Side-chain changes in a nanobody against a DUF192 domain-containing protein

The binder, a 118-residue nanobody, covers a surface of a Comamonadaceae DUF192 domain-containing protein where loops meet a strand and a helix, and aromatic side chains lie among charged ones. All structures and effects described here are computed predictions, and no binding has been measured.

Target sequence: MNLPRLILTLAESRIEALVARSEEDREQGLMECRSLGPDEGMLFVQDEAKEACFWMKDTPLDLSVAFIDEQGRILNVEDMEADSLESKCAAGPARYVLEMRLGWFGEHGIRAGDTIEGLPPLEGVTPPASPAAAA

Starting nanobody sequence: QVQLVESGGGLVRPGGSLRLSCAASGSSLIEYLLGWYRQAPGKQRELVARIDAVGNTNYADSVKGRFTISRDNAKNAVYLQMNSLKPEDTAVYYCNAQRPIPGGEQYWGQGTQVTVSS

Modelled complex:
């Protein structure tokens, strides 16, 4: 995968997340991905805050998923089994979704109500750096 | 493209029952997360019930034990059986279908009126 990466901070824990912002990257997600490092994840940046629902079709990893509101607060965390067609939904309007390996949030003492730092700016808000700064 | 058409709404006395139906055309619903939402006058649309592709269900607390969602993939349809209806259940009921993926589109029906009044 050749997606941008960000460092996110949750309490005292640090992770490296692939960032899926475009519709195509969000739809692909971690489908057919066979491994993640212990502190690696994927962050989905939604076009709008909504009560999103996800499944694990064609996703061969067991994951834990955090649904995150516009203020960076975790709404709920769900465990999701590889290849499951079960849907898990945000408990409220989520603007970000963070997928980590199964159990990661619990092992690091992270739960609903906790805040994530380092999240990318929302659409319609000028980023701290120019969009073309790296080009 | 999915088109959803609700039916089965109407006027019913408190304690009565209704069965709502939602038929889909354009695509199979077999992989979709299906749901019923409702909106009373002056209120925001709220979830009533949903059923995922494997048959797991979720209900609003206010309808648990009285309402049952079901799906019939062969008929490309989803149903809501509403028992022990109360005046508070009065609303327009909407069928919803979505693929449970990031960026997945949602489809809504036109709504069917349910009125519970003595």
């Amino acid at each position: 995968m050749n997606l941008p990466r960000l460092i996110l901070t949750l309490a005292e824990s640090r992770i490296e997340a692939l960032v899926a912002r475009s519709e195509e990257d969000r739809e692909q997600g971690l489908m057919e991905c066979r491994s993640l490092g212990p502190d690696e994840g994927m962050l989905f940046v939604q076009d709008e805050a909504k009560e999103a629902c996800f499944w694990m079709k064609d996703t061969p990893l067991d994951l834990s998923v955090a649904f995150i509101d516009e203020q960076g607060r975790i709404l709920n965390v769900e465990d999701m089994e590889a290849d499951s067609l079960e849907s898990k939904c945000a408990a409220g309007p989520a603007r970000y979704v963070l997928e980590m390996r199964l159990g990661w949030f619990g092992e690091h003492g992270i739960r609903a109500g906790d805040t994530i730092e380092g999240l990318p700016p929302l659409e319609g808000v000028t980023p701290p750096a120019s969009p073309a700064a790296a080009a | 493209q999915v088109q959803l058409v609700e039916s089965g709404g109407g006027l019913v006395r408190p304690g009565g029952s209704l069965r709502l139906s939602c038929a889909a055309s354009g695509s199979s619903l077999i992989e979709y997360l299906l749901g019923w939402y409702r909106q009373a006058p002056g209120k925001q649309r709220e979830l009533v019930a949903r059923i995922d592709a494997v048959g797991n269900t979720n209900y609003a607390d206010s309808v648990k034990g009285r309402f049952t969602i079901s799906r019939d993939n062969a008929k490309n349809a989803v149903y809501l059986q509403m028992n022990s209806l109360k005046p508070e259940d009065t609303a327009v009921y909407y069928c919803n279908a979505q693929r449970p993926i990031p960026g997945g589109e949602q489809y809504w029906g036109q709504g069917t009126q349910v009125t519970v009044s003595s």

Numbering is sequential along each chain, rather than by an antibody scheme. Every change is made in the binder, and each variant is compared with the parent sequence, the best design up to that point.

1. Leu33→Val + Arg50→Asn + Pro102→Val is expected to make little difference. Val33 in CDR1 keeps target Cys53 but loses Ser87, and Asn50 in CDR2 only grazes target Cys89, which arginine lay against. In CDR3, Val102 retains target Phe44 and Phe54 while trading Arg26 for Gln46. Opposing effects could be hidden in this combination.

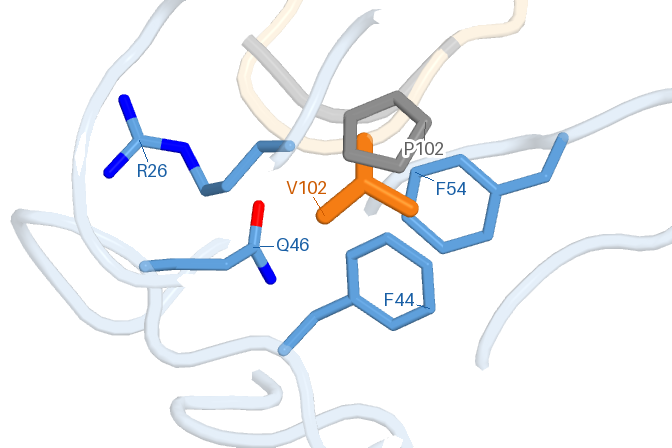
Pro102→Val beside target Arg26, Phe44, Gln46 and Phe54, with the old side chain gray, the new one orange and the target's residues blue. In every panel, a dashed line is a polar contact in that particular model; the text follows the consensus of the predictions, so the two can differ.

2. Asp52→Ser + Ile101→Val + Pro102→Gly is expected to hurt, and the binder can no longer be placed reliably. In the parent, Asp52 hydrogen-bonds to the backbone of target Ser87, while Ile101 and Pro102 together cover target Arg26, Glu27, Phe44, Phe54 and Trp55. Smaller side chains and a more flexible CDR3 may both contribute.

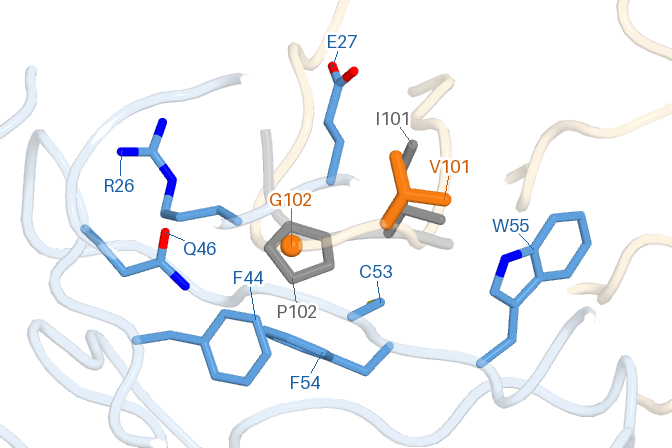
Pro102→Gly and Ile101→Val with target Arg26, Glu27, Phe44, Phe54 and Trp55.

3. Glu31→Tyr + Pro100→Ile + Ile101→Val is expected to hurt greatly, leaving the binding position uncertain. The changes remove Glu31, which forms a salt bridge with target Lys57, and Pro100, which rests against target Cys53, Phe54 and Trp55. All three original residues touch Trp55, so that patch may be disrupted.

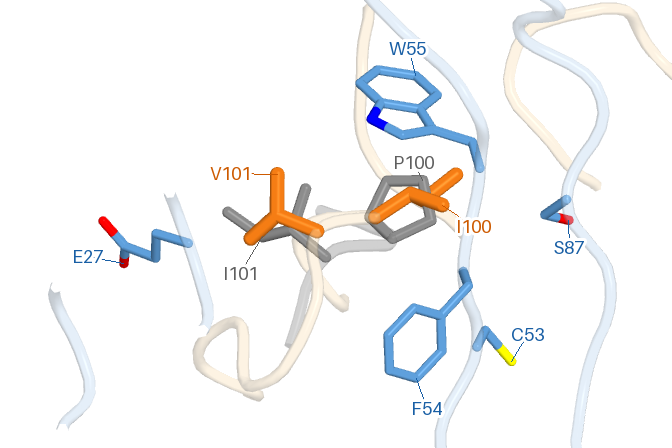
Pro100→Ile and Ile101→Val near target Glu27, Cys53, Phe54 and Trp55.

4. Pro100→Arg alone is expected to hurt severely, again with no dependable placement. Proline fits against the target's aromatic pair and makes a backbone hydrogen bond with Trp55. A long, charged arginine probably suits this apolar spot poorly and gives up the ring's restraint on the loop.

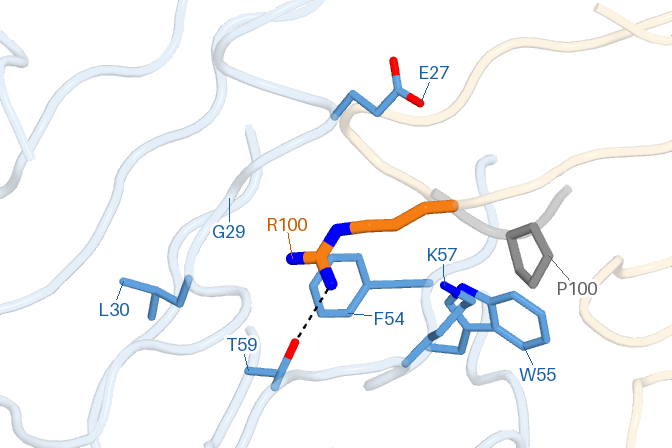
Pro100→Arg near target Phe54, Trp55 and Lys57.

5. Leu33→Val by itself is expected to help greatly. The shorter side chain keeps target Cys53 and releases Ser87. Binder Arg50 now reaches Cys53, and binder Gln98 gains contact with target Ala52 and a hydrogen bond to the Glu51 backbone, although Ile101 loses Trp55. Valine may let the surfaces settle closer, a benefit apparently offset by its companions in variant 1. This becomes the parent sequence.

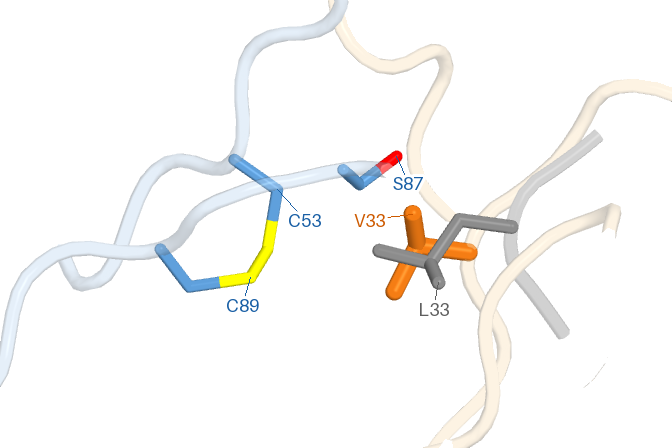
Leu33→Val with target Cys53, Ser87 and Cys89.

6. Gln106→Met is expected to help. Glutamine at this CDR3 position only brushes target Lys50, Glu51 and Ala52, whereas methionine lies against Lys50, plausibly along the hydrocarbon part of its side chain. Met106 joins Val33 in the parent sequence.

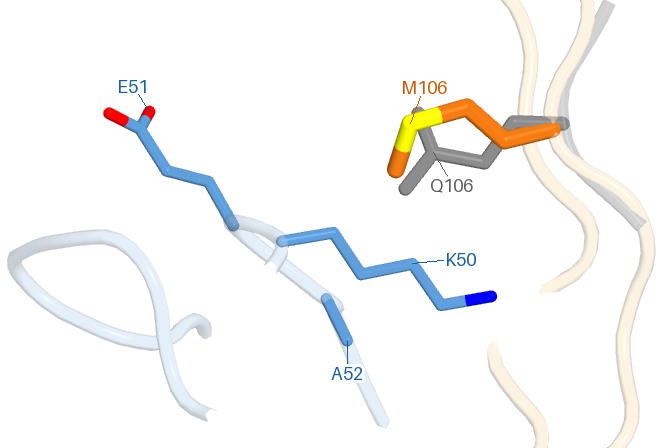
Gln106→Met beside target Lys50, Glu51 and Ala52.

7. With Asp52→Leu, the change is expected to hurt greatly. Leucine touches target Ser87 but cannot accept its backbone hydrogen bond. The bond from binder Asn56 to target Glu86 also disappears, as does the contact of Pro100 with Cys53. Apolar bulk seems a poor substitute for this polar anchor in CDR2.

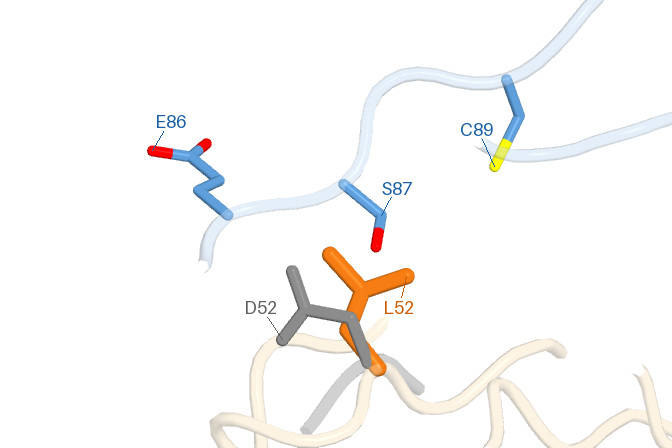
Asp52→Leu with target Glu86, Ser87 and Cys89.

8. Ile101→Val is expected to have essentially no effect. Isoleucine rests against target Glu27, while valine only skims Cys53, Phe54 and Trp55. The Glu27 contact appears dispensable, which suggests that the other changes drove the losses in variants 2 and 3. The parent keeps Ile101.

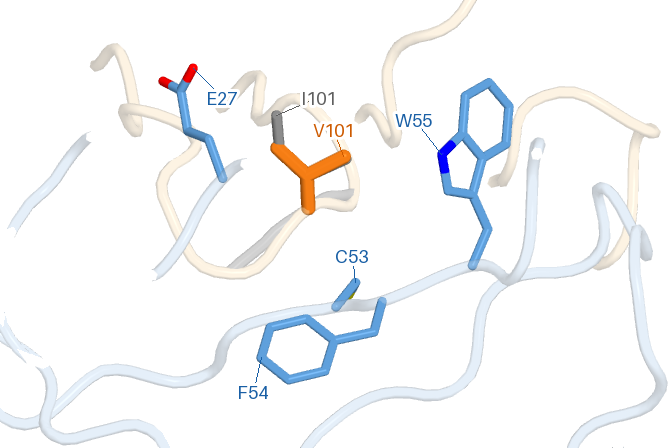
Ile101→Val among target Glu27, Cys53, Phe54 and Trp55.

9. Glu31→Leu + Asp52→Asn + Arg99→Trp is expected to hurt badly, and no reliable complex emerges. Leucine cannot form the salt bridge to target Lys57, asparagine removes the charge from the Ser87 anchor, and tryptophan adds bulk where Arg99 hardly meets target Cys53. Their effects cannot be separated.

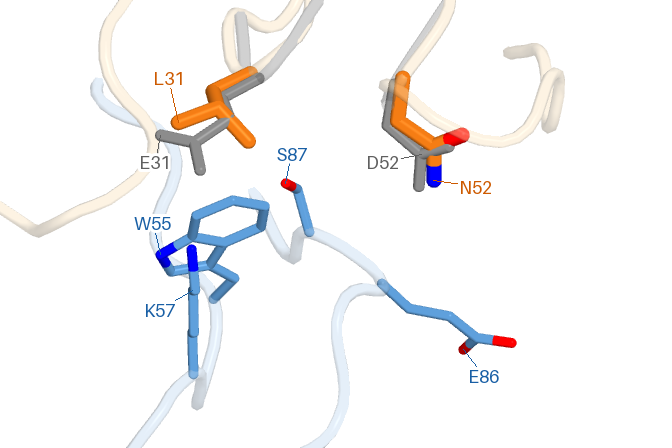
Glu31→Leu and Asp52→Asn, laid onto the parent's pose, with target Trp55, Lys57, Glu86 and Ser87.

10. Asn56→Ser is expected to be roughly neutral. Asparagine in CDR2 hydrogen-bonds to target Glu86, which the shorter serine scarcely reaches. That bond seems to contribute little, perhaps because water can satisfy both groups. Asn56 stays.

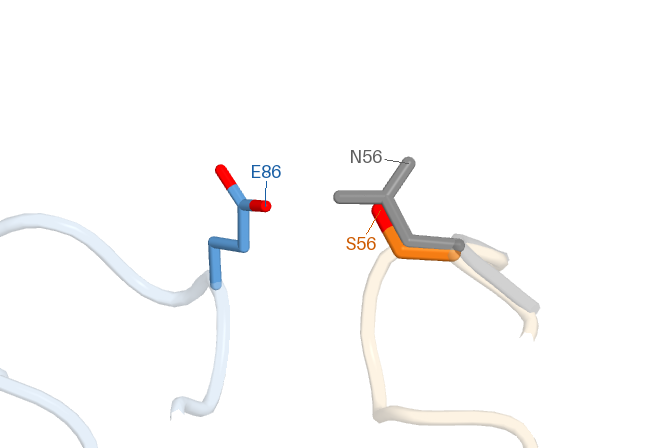
Asn56→Ser opposite target Glu86.

11. Val54→Glu is expected to hurt. Valine in CDR2 lies against target Leu85 and Glu86; glutamate keeps only Leu85, and binder Asn56 loses its bond to Glu86. Repulsion between the two glutamates is a likely cause.

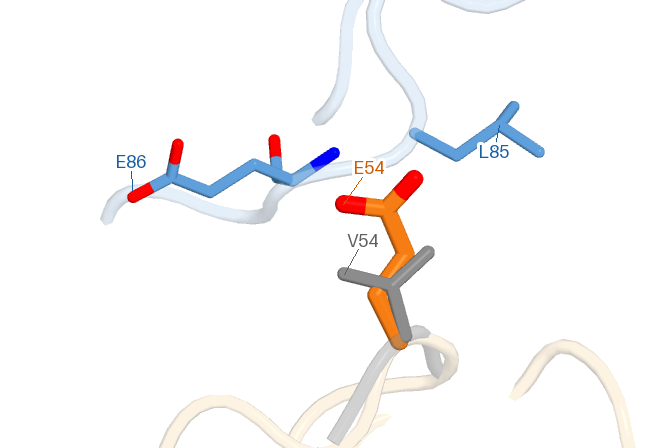
Val54→Glu beside target Leu85 and Glu86.

12. Arg50→Tyr is also expected to hurt. In the current parent, arginine forms a salt bridge with target Glu51 and touches Cys53 and Cys89. Tyrosine keeps Cys89 and bonds to the Ser87 backbone, but binder Tyr37 loses its hydrogen bond to Glu51. Binder Arg45 takes over the salt bridge, apparently without making up for the losses.

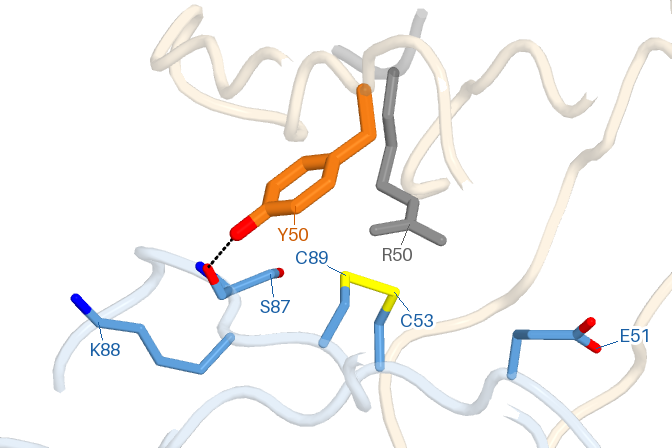
Arg50→Tyr with target Glu51, Cys53, Ser87 and Cys89.

13. Val33→Asn is expected to hurt greatly. Asparagine exchanges the contact with target Cys53 for a hydrogen bond to Ser87, and binder Tyr37 and Gln98 both lose their bonds to target Glu51. Taken with the leucine result, this suggests that the position needs a side chain both small and apolar.

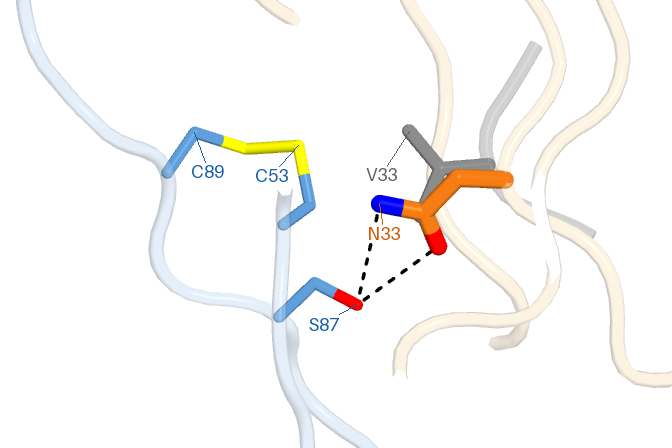
Val33→Asn with target Cys53, Ser87 and Cys89.

14. Pro102→Ser + Gly103→Asp + Met106→Tyr is expected to help. Ser102 leaves the target's Phe44 and Phe54 and hydrogen-bonds to Glu23. Where glycine made only glancing contact, Asp103 forms a salt bridge with target Lys50, bonds to the Asp47 backbone and touches Arg26 and Gln46, despite the nearby negative charges of Glu23 and Asp47. Tyr106 keeps Lys50 and adds a bond to the Glu51 backbone. Binder Ile101 now meets Arg26 and the aromatic patch, while Pro100 loses its backbone bond with Trp55. All three changes enter the parent sequence.

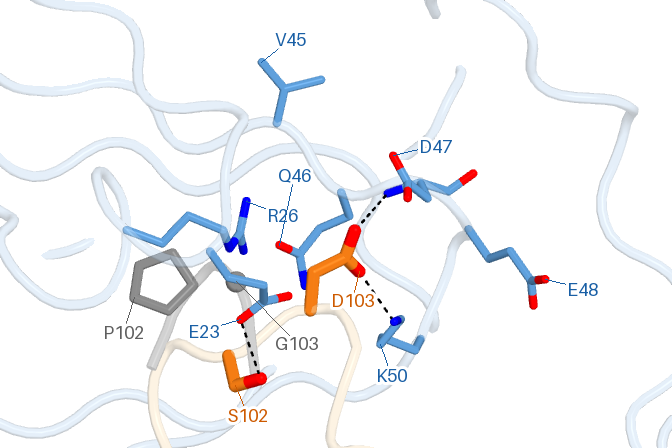
Gly103→Asp and Pro102→Ser, with the old binder laid onto the new pose, near target Glu23, Arg26, Gln46, Asp47 and Lys50.

15. Asp52→Trp + Ile101→Leu + Tyr106→Asn is expected to hurt heavily, with no trustworthy placement of the binder. Tryptophan replaces the anchor to target Ser87, leucine reshapes the side chain nestled against Phe44, Phe54 and Trp55, and asparagine offers less surface to Lys50. Any of these could be responsible.

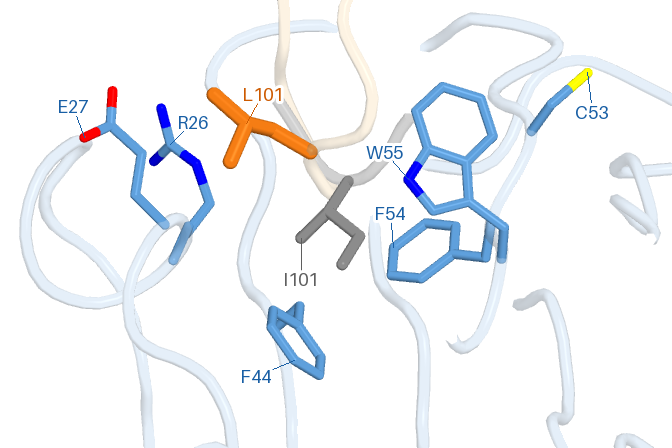
Ile101→Leu among target Arg26, Phe44, Phe54 and Trp55.

16. The reversion Asp103→Gly is expected to hurt greatly. The salt bridge to target Lys50 and the bond to Asp47 vanish. Binder Ile101 leaves Arg26 and Phe44 for Glu27, and Pro100 regains its earlier contacts. This single change indicates that Asp103 holds CDR3 in its new arrangement.

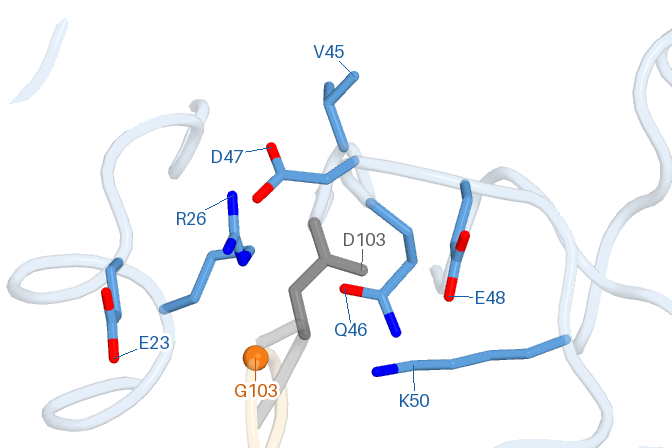
Asp103→Gly with target Glu23, Arg26, Gln46, Asp47 and Lys50.

17. Glu31→Val + Arg99→His + Asp103→Gln is expected to hurt markedly. Val31 still touches target Trp55 but cannot pair with Lys57, and Gln103 exchanges the aspartate's network for a contact with target Glu27. His99 removes a positive charge near Lys57, yet any relief is seemingly outweighed by the loss of two salt bridges.

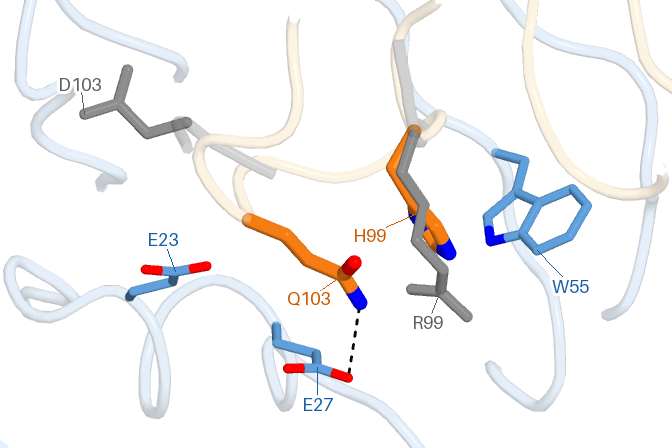
Asp103→Gln and Arg99→His, with the old binder laid onto the new pose, near target Glu23, Glu27 and Trp55.

18. Arg50→Ser + Asn56→Tyr + Gln98→Lys is expected to hurt greatly. Ser50 makes no consistent contact, and Tyr56 touches target Glu86 as asparagine did. Lys98 supplies a salt bridge to target Glu51 but gives up the glutamine's contacts with Ala52 and Cys53. Lost coverage around Cys53 may explain the result, though no change is isolated.

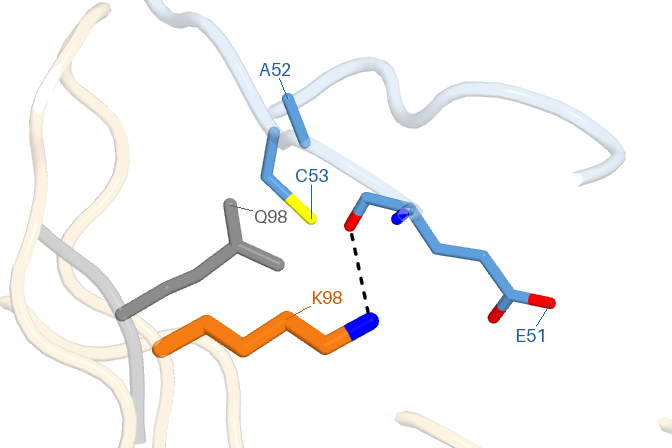
Gln98→Lys beside target Glu51, Ala52 and Cys53.

The best design overall is variant 14, which differs from the start by Leu33→Val + Pro102→Ser + Gly103→Asp + Gln106→Tyr. Its interface is modelled with confidence, and the changes together are expected to help greatly.

Final nanobody sequence: QVQLVESGGGLVRPGGSLRLSCAASGSSLIEYVLGWYRQAPGKQRELVARIDAVGNTNYADSVKGRFTISRDNAKNAVYLQMNSLKPEDTAVYYCNAQRPISDGEYYWGQGTQVTVSS

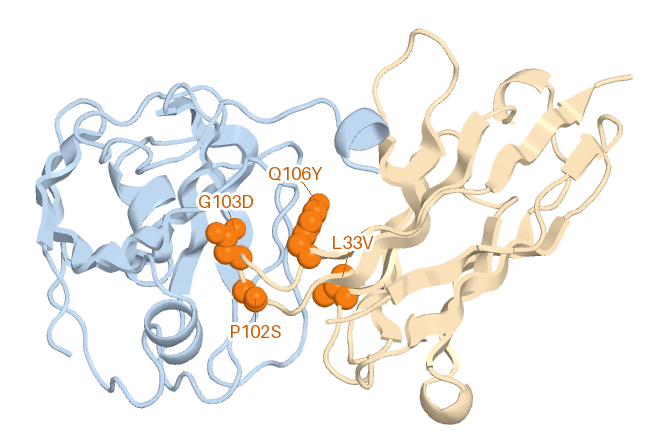
The final complex, with the target pale blue, the binder pale orange and side chains that differ from the start as orange spheres.

The predictions favor a binder that covers the target's Cys53, Phe54 and Trp55 with compact apolar side chains, namely Val33, Pro100 and Ile101, and surrounds them with polar anchors. The best-supported anchors are Asp103 against target Lys50 and the Asp47 backbone, Asp52 against the Ser87 backbone, and Arg50 against Glu51. Binder Glu31 pairs with target Lys57 and Gln98 bonds to the backbone of Glu51 and Cys53, but neither is tested alone. Position 106 appears to suit a large side chain, methionine or tyrosine, lying along target Lys50, while position 56 tolerates serine.

The predictions disfavor a larger or polar residue at binder position 33, leucine at 52, tyrosine at 50, an acid at 54 beside target Glu86, arginine at 100, and removal of the aspartate at 103.